How does a binder get a grip on a surface where aromatic rings sit among charged side chains? Covering a ring can be favorable, but covering a charge means stripping away its water, and a binder must do the first without paying too much for the second. That is the problem posed by this target, an acidic DUF7344 domain-containing protein from Natronosalvus.

The target sequence is: MPEDEPAIDEEDYVETAPLLASDSFYRALVERPRRRVLYYLLEREECSVDELADVLAGWETTTETMVAPDRRRQHELSLVHRHLPLLSEAGLVAYDSESGEISLVTVPEPAKALVRRAIEVETA

The binder is a nanobody (VHH) that starts as: QVKLQESGGGLVQPGGSLRLSCASSVPIIIFFSAGWYRQAPGKQRELVAGIKFPASTNYADSVKGRFTISRDDAKNTVFLQMNSLTTEDTAVYYCNAVQPSSSGSEDYWGQGTQVTVSS

Predicted complex (target, then binder):
């Protein structure tokens, strides 16, 4: 070693390409709640399911309206049963279902940029 | 407990610019909304510009195209860039943020910063 190939270009391509070439990564991005979860974690790095449910419910409503208890529970249930398992399977978050703790897994910068861009255009 | 502190106000001539800052003691990403209101002497407080998290913005008609609201999540700060100022923009400017609470939502206000546009 070194390899007979152009190592630097191929190595960079391989490190970024597996996630960005993954169907599961794009499946994770299809639904708005999962994009918002990822965005929150890019800024906070870790949080609890309870915190995340509060944030998602709050972001859904207008600024002057109260968050309905049913909506908060709906977000909590969707996080626990659908969104967090899917994000964990995609290799994007670490989710401990017993403690309710969530953290962002190391994500390459191109994937972070895509998530941030997706949030920026949600309402533009 | 949430505390908001405005800065950047002052005296400026018509056509001038100012940039207001609102520093938050907590991460701003946890809010439903944040924004700027203003109140001129003898008038009601009015919305100037707002952010509905995570990304939506809105503006009063009187400031569209002249004012820009923005934020820096890493610095827990919301900004208001005010360009092409006129004497009608003279007011105390207040930062506002709305957060979830056990009773639904909680409003927070800064102390205000004076903006005076005068020849």
């Amino acid at each position: 070693m070194p390899e007979d190939e152009p190592a630097i270009d191929e190595e960079d391509y391989v490190e970024t390409a597996p996630l960005l070439a993954s169907d599961s990564f794009y499946r994770a991005l299809v639904e708005r709640p999962r994009r918002r979860v990822l965005y929150y974690l890019l800024e906070r790095e870790e949080c609890s399911v309870d915190e995340l449910a509060d944030v998602l419910a709050g972001w859904e409503t207008t600024t002057e309206t109260m968050v309905a208890p049913d909506r908060r529970r709906q977000h909590e249930l969707s996080l626990v049963h659908r969104h967090l398992p899917l994000l964990s399977e995609a290799g994007l978050v670490a989710y401990d279902s017993e403690s309710g703790e969530i953290s962002l897994v190391t994500v390459p910068e191109p994937a972070k940029a895509l998530v941030r861009r997706a949030i920026e255009v949600e309402t533009a | 407990q949430v505390k908001l502190q405005e800065s950047g106000g002052g005296l400026v001539q018509p056509g001038g610019s100012l940039r207001l800052s609102c520093a938050s003691s907590v991460p701003i990403i946890i809010f439903f909304s944040a924004g700027w209101y203003r109140q001129a002497p003898g008038k009601q407080r009015e919305l100037v510009a707002g952010i509905k998290f995570p990304a939506s913005t809105n503006y009063a008609d009187s400031v569209k195209g002249r004012f820009t609201i923005s934020r820096d999540d890493a610095k827990n700060t919301v900004f208001l860039q005010m360009n092409s100022l006129t004497t009608e923009d003279t007011a105390v400017y207040y930062c506002n943020a709305v957060q979830p609470s056990s009773s639904g939502s909680e409003d927070y206000w800064g102390q205000g910063t004076q903006v005076t546009v005068s020849s």

Structures and effects on binding alike are computed, not measured, and each verdict reflects how a model judges the interface. Every step modifies the working design, meaning the best one so far. Residues are numbered sequentially along each chain, not by an antibody scheme.

## Step 1: F31L

The starting nanobody has no reliable placement on the target, so the partners of its CDR1 residue Phe31 are unknown. How does F31L compare with the working design in predicted affinity?

It falls short, and Phe31 stays. The variant cannot be placed reliably either, so no contacts explain the loss.

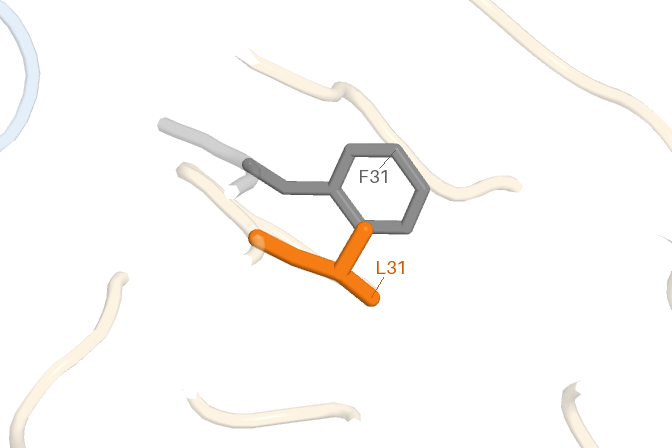
F31L is shown with the old side chain gray and the new one orange; target residues, blue in other close-ups, are too distant to draw. Dashes in these pictures mark polar contacts in a single prediction; the text counts only contacts that most of the models share.

## Step 2: S56H

The binder's Ser56, in CDR2, likewise has no known partners. Is S56H predicted to make a poorer binder?

Yes, a poorer one, so serine remains. Histidine is bulkier, but with the pose still unsettled we cannot tell whether size is the cause.

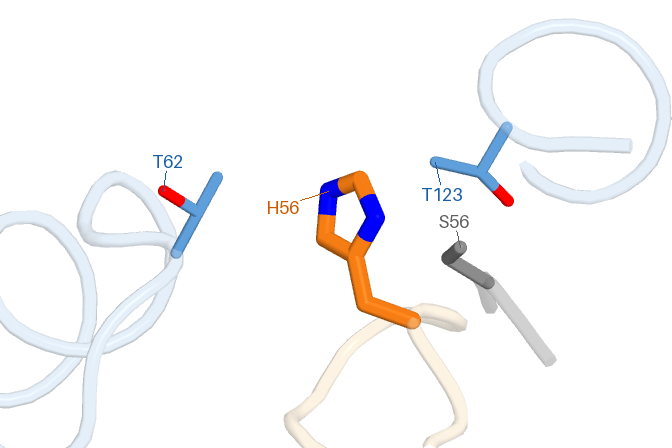
S56H is shown with target Thr62 and Thr123.

## Step 3: S103A

S103A removes a hydroxyl from the binder's CDR3, whose contacts are also undefined. Does it belong under stronger binding, weaker binding or no change?

The prediction is essentially no change. The pose remains uncertain, and the replacement is not kept.

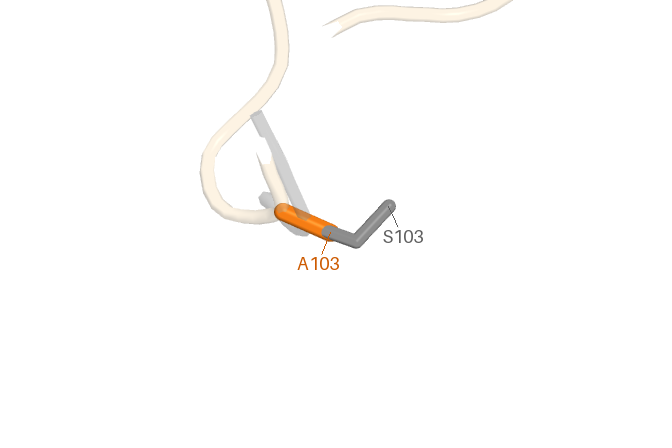
S103A is shown with no target residue near enough to draw.

## Step 4: I29L

I29L moves a side-chain branch in CDR1, where the binder's Ile29 has no assignable contacts. Suppose you need a binder at least as good as the working design: does this one clear the bar?

Yes, it is predicted to surpass it, and I29L is carried forward. A credible pose emerges, with Leu29 against target Tyr39, Tyr40, Glu43 and Trp59, and a backbone hydrogen bond to that tryptophan. Leucine branches farther from the backbone than isoleucine, which may let it settle more easily among the rings.

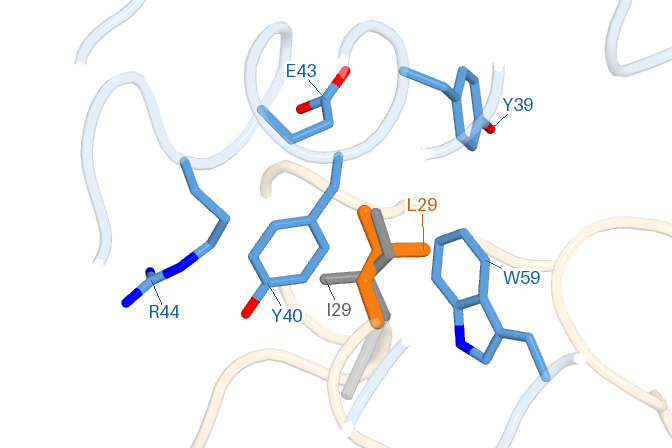
I29L is shown with target Tyr39, Tyr40, Glu43, Arg44 and Trp59.

## Step 5: F32S/S103Y

The binder's Phe32, in CDR1, rests on target Gly58 and Thr65, while its Ser103 just grazes target Met66. Would F32S/S103Y be a stronger or a weaker candidate?

Far stronger, by the prediction, and both replacements are kept. Ser32 still meets target Gly58, while Tyr103 finds no lasting partner. A smaller residue at 32 may let CDR1 sit closer to the target helix, but this step alone cannot divide the credit.

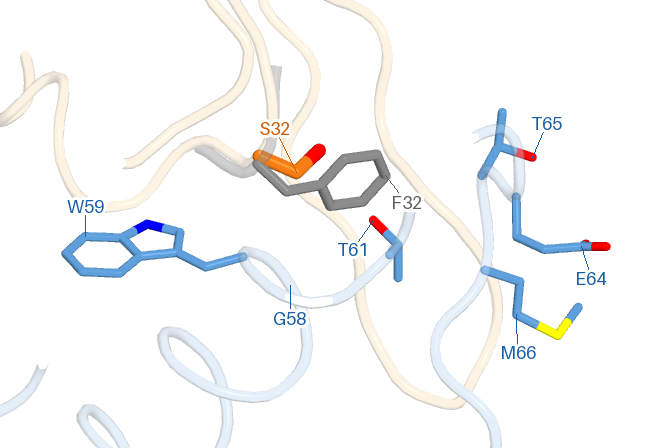
F32S is shown with target Gly58, Trp59, Thr61, Glu64, Thr65 and Met66.

## Step 6: P100Y

In CDR3, the binder's Pro100 lies against target Gly58 and Val67. How does P100Y measure up to the working design?

It is predicted to bind better and is adopted. Tyr100 touches the same residues, so new partners do not explain the gain. Its broad ring may cover the patch more fully, or losing proline may relax the loop.

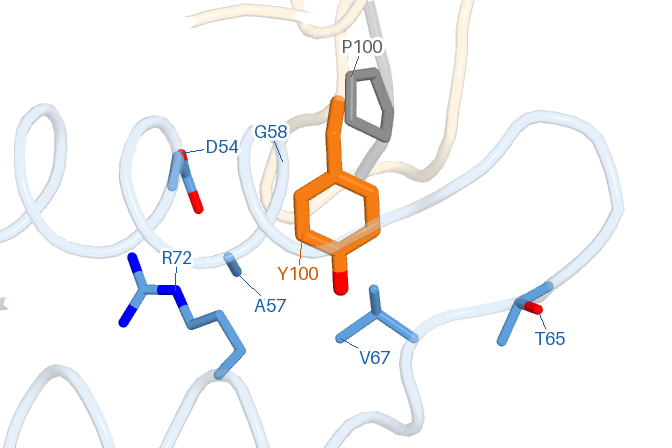
P100Y is shown with target Asp54, Ala57, Gly58, Thr65, Val67 and Arg72.

## Step 7: F53I

The binder's Phe53, in CDR2, leans on target Trp59. Is the F53I variant a poorer binder?

Yes, it is computed to be poorer, and Phe53 stays. Ile53 still reaches target Trp59, and binder Leu29 picks up target Tyr39, a contact that comes and goes between designs. A branched aliphatic group probably matches the flat tryptophan less well than a phenyl ring does.

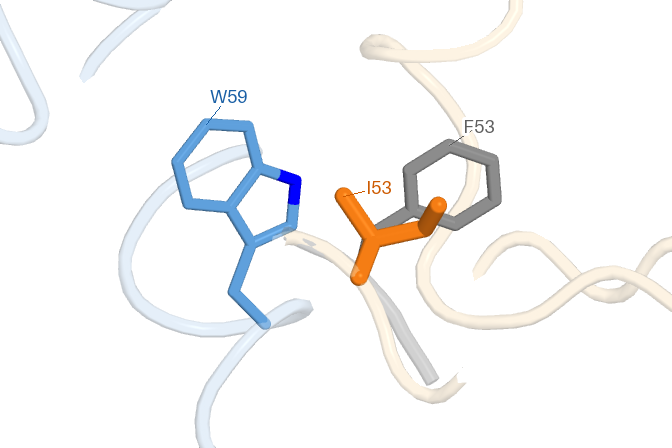
F53I is shown beside target Trp59.

## Step 8: P54V

The binder's Pro54, also in CDR2, nestles among target Arg36, Tyr39, Trp59 and Ile119. Would you class P54V as stronger, weaker or unchanged?

Predicted binding is much weaker, so proline remains. Val54 keeps target Arg36 and Trp59 but trades Tyr39 and Ile119 for Thr123. Although binder Leu29 gains target Tyr39, the framework loses the hydrogen bond from its Arg71 to that tyrosine and the contact of its Asp73 with target Glu43. Valine is similar to proline in size, which suggests that ring shape or backbone restraint matters here.

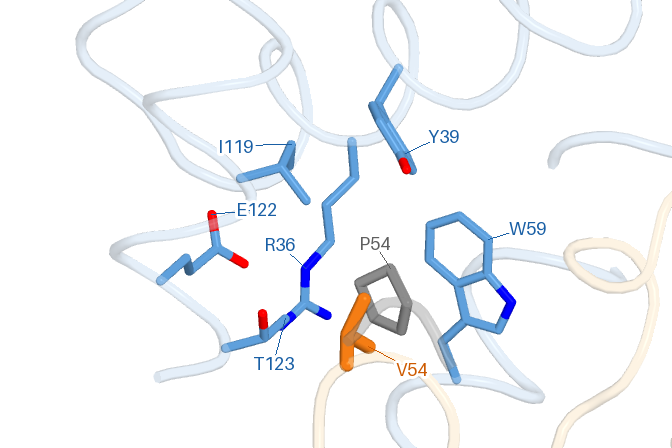
P54V is shown with target Arg36, Tyr39, Trp59, Ile119, Glu122 and Thr123.

## Step 9: L29R

The binder's Leu29 sits against target Tyr40, Glu43 and Trp59, with a backbone hydrogen bond to the last. Does L29R at least equal the working design?

No, it is predicted to fall far short, and Leu29 stays. Arg29 forms a salt bridge with target Glu43 and a hydrogen bond to the backbone of target Tyr39. It keeps the backbone bond to target Trp59 but no longer packs against that residue, while binder Pro27 and Asp73 lose target Arg44 and Glu43, respectively. The new polar bonds apparently cannot repay the lost packing and the cost of dehydrating a charge.

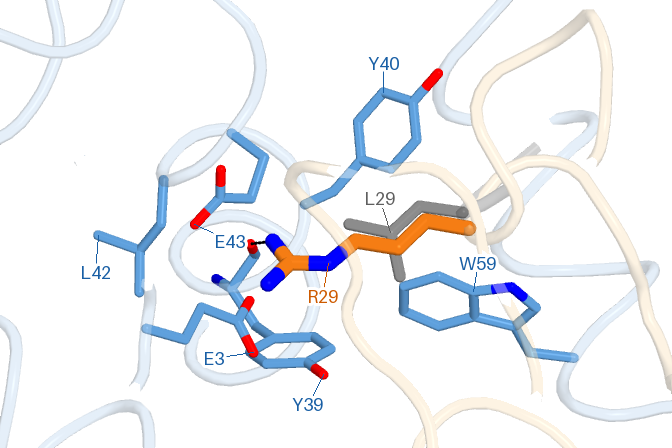
L29R is shown with target Tyr39, Tyr40, Leu42, Glu43 and Trp59.

## Step 10: P54Q

P54Q puts a flexible amide where the binder's proline meets target Arg36, Tyr39, Trp59 and Ile119. Is this a stronger or a weaker candidate?

Much weaker, as modelled, and it is set aside. Gln54 only brushes target Ile119, Glu122 and Thr123. Other contacts appear, including binder Phe53 with target Arg36, but binder Phe31 loses its backbone hydrogen bond to target Trp59, and the framework contacts of Arg71 and Asp73 disappear. The longer, polar side chain seems to displace the binder.

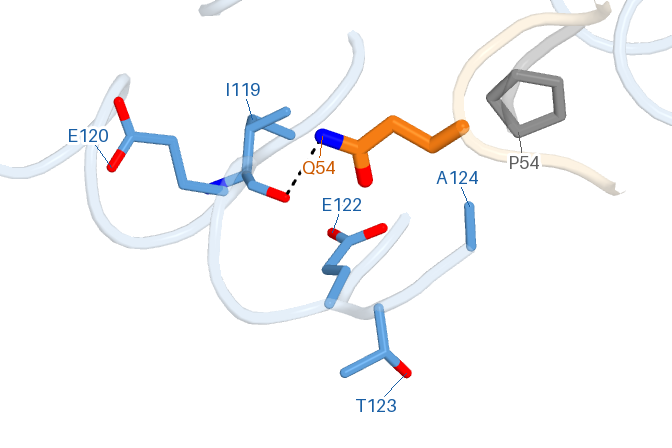
P54Q is shown with the old binder laid onto the new pose, near target Ile119, Glu120, Glu122, Thr123 and Ala124.

## Step 11: I30W/S32F

In CDR1, the binder's Ile30 touches target Tyr40 and its Ser32 touches target Gly58. How does I30W/S32F compare with the working design?

Its predicted affinity is far lower, and neither replacement is kept. Trp30 lies on target Tyr40 and hydrogen-bonds to it and to target Glu51, while Phe32 meets target Gly58 and Thr61. The added contacts do not explain the loss. Two large rings may crowd the loop, though their separate effects are hidden here.

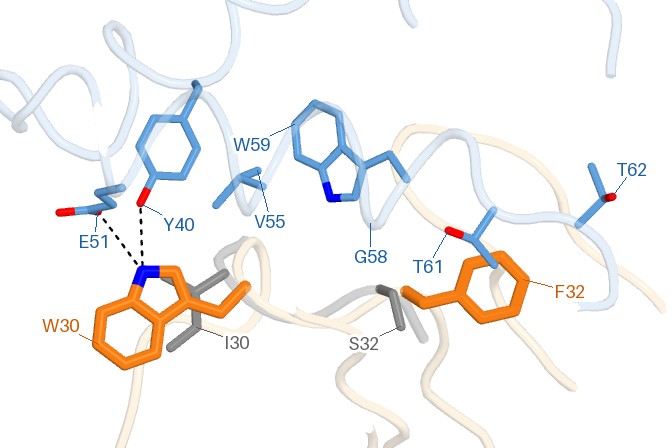
I30W/S32F is shown with target Tyr40, Glu51, Val55, Gly58, Trp59 and Thr61.

## Step 12: P54T

P54T sets a small, branched alcohol in the binder's spot among target Arg36, Tyr39, Trp59 and Ile119. Does it make a poorer binder?

Yes, far poorer in the prediction, so Pro54 stays. Of those partners, Thr54 retains only Ile119. Binder Phe53 gains contacts with target Arg36 and Tyr39, but CDR1 loosens: Leu29 leaves target Glu43, Phe31 loses its backbone bond to target Trp59, and Ser32 leaves target Gly58. A change in CDR2's shape plausibly spreads to the neighboring loop.

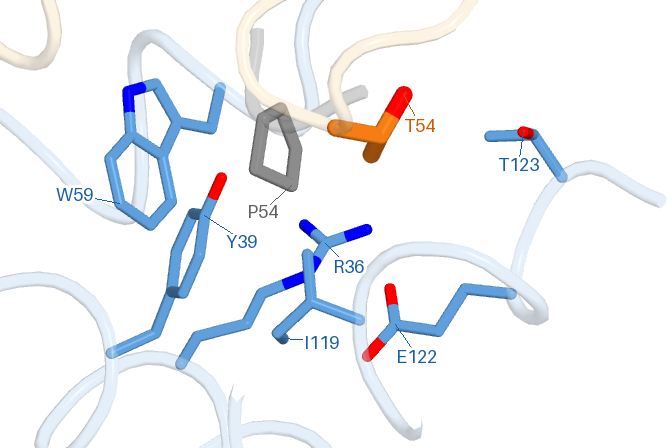
P54T is shown with target Arg36, Tyr39, Trp59, Ile119, Glu122 and Thr123.

## Step 13: S56F

The binder's Ser56 now rests on target Thr123, near the end of the chain. Does S56F count as stronger, weaker or unchanged?

Computed binding is about unchanged, and serine is retained. Phe56 touches target Ala124 instead, probably too far out on the rim for its ring to be usefully buried.

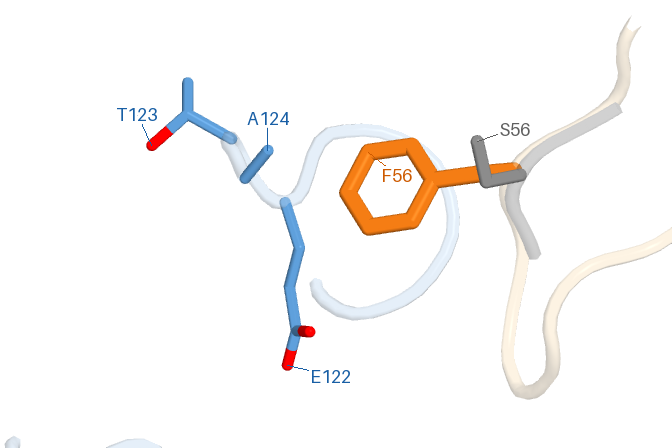
S56F is shown with target Glu122, Thr123 and Ala124.

## Step 14: P54L

P54L brings a larger nonpolar side chain to where the binder's proline contacts target Arg36, Tyr39, Trp59 and Ile119. Is the variant at least as good as the working design?

No, it is predicted to be far worse and is dropped. Leu54 reaches only target Thr123, and framework Arg71 and Asp73 lose target Tyr39 and Glu43. Polar and nonpolar substitutes have now fared similarly, pointing to proline's compact, constrained ring as the likely requirement.

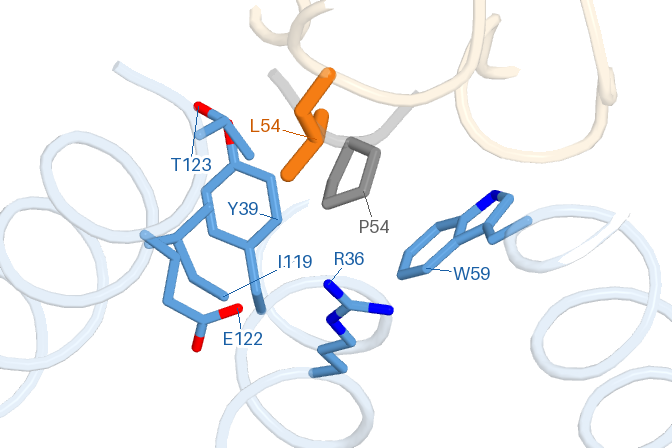
P54L is shown with target Arg36, Tyr39, Trp59, Ile119, Glu122 and Thr123.

## Step 15: K52W

The binder's Lys52, in CDR2, hydrogen-bonds to the backbone of target Trp59. Would K52W be a stronger or a weaker candidate?

Stronger, the prediction suggests, and it joins the working design. Trp52 gives up that bond and lies along target Thr61, Thr62 and Thr63, while binder Tyr100 gains target Arg72. Covering this threonine loop with a broad ring may be worth more than a lysine hydrogen bond for which water competes.

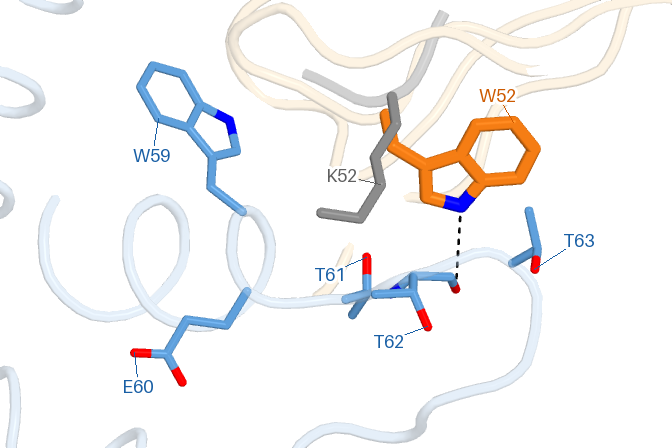
K52W is shown with target Trp59, Glu60, Thr61, Thr62 and Thr63.

## Step 16: F53H

F53H exchanges the binder's phenyl ring, which rests on target Trp59, for an imidazole. Is the result a poorer binder?

Yes, it is predicted to be much poorer, and Phe53 stays. The variant has no dependable pose from which to read contacts. Taken with F53I, the result suggests that this position needs a side chain both aromatic and nonpolar.

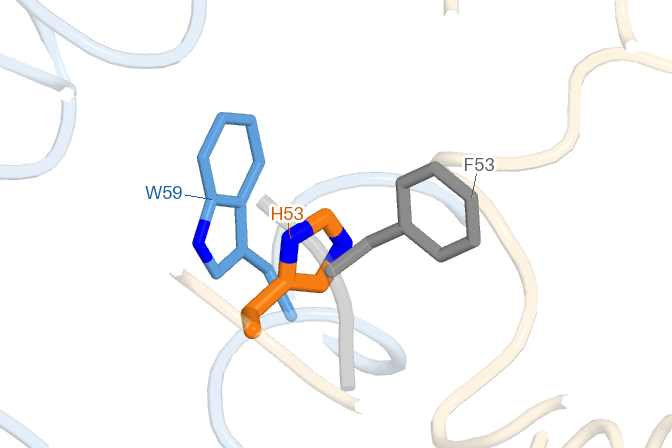
F53H is shown beside target Trp59.

## Step 17: S32F

The binder's Ser32 sits against target Gly58, and S32F alone restores the starting residue. Is that stronger, weaker or no change?

Predicted binding is weaker, so Ser32 remains. Phe32 touches target Gly58, Trp59 and Thr61, yet its bulk may prevent a close fit. This isolates a preference for serine over phenylalanine in the present design, and suggests that position 32 contributes to the outcomes of steps 5 and 11 without necessarily explaining them fully.

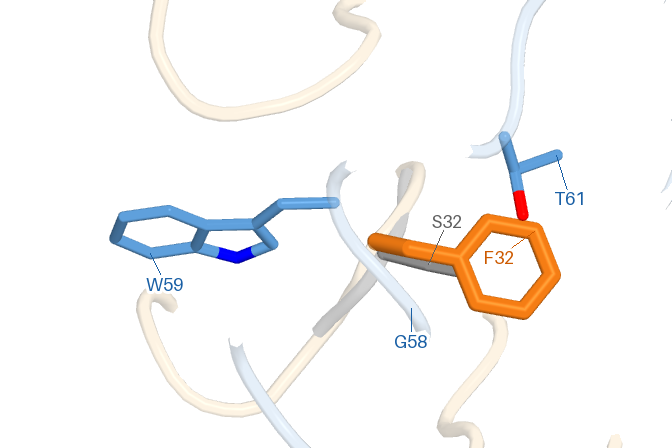
S32F is shown with target Gly58, Trp59 and Thr61.

## What this target wants

The best design carries I29L/F32S/K52W/P100Y/S103Y. It has a confidently modelled interface and is predicted to bind far better than the start.

Its sequence is: QVKLQESGGGLVQPGGSLRLSCASSVPILIFSSAGWYRQAPGKQRELVAGIWFPASTNYADSVKGRFTISRDDAKNTVFLQMNSLTTEDTAVYYCNAVQYSSYGSEDYWGQGTQVTVSS

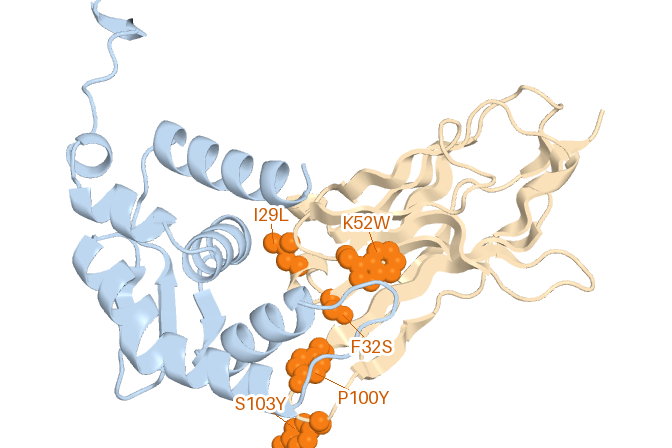
The final complex is shown with the target pale blue, the binder pale orange and the side chains that differ from the start as orange spheres.

The predictions favor close, nonpolar packing around target Trp59 and the nearby Tyr39 and Tyr40. On the binder, that means leucine at 29, phenylalanine at 53 and proline at 54, where every substitute tried brings a large loss. Large aromatics are favored on the flanks, with binder Trp52 along the target's threonine loop and binder Tyr100 over target Asp54, Ala57, Gly58, Val67 and Arg72. Opposite target Gly58, a small residue appears to suit binder position 32.

Modelled hydrogen bonds surround this core. Binder Arg71 bonds to target Tyr39, and backbone bonds link binder Phe31, Ala74 and Ser102 to target Trp59, Glu43 and Asp54, respectively. Binder positions 56 and 103 show no clear role in the final interface.

The predictions disfavor replacing the binder's Pro54, putting arginine at 29, giving up the phenyl ring at 53, or adding bulk at 32, alone or together with 30. They also caution against trading fit for extra bonds, since variants that gain a salt bridge or hydrogen bonds can still be predicted to bind far worse.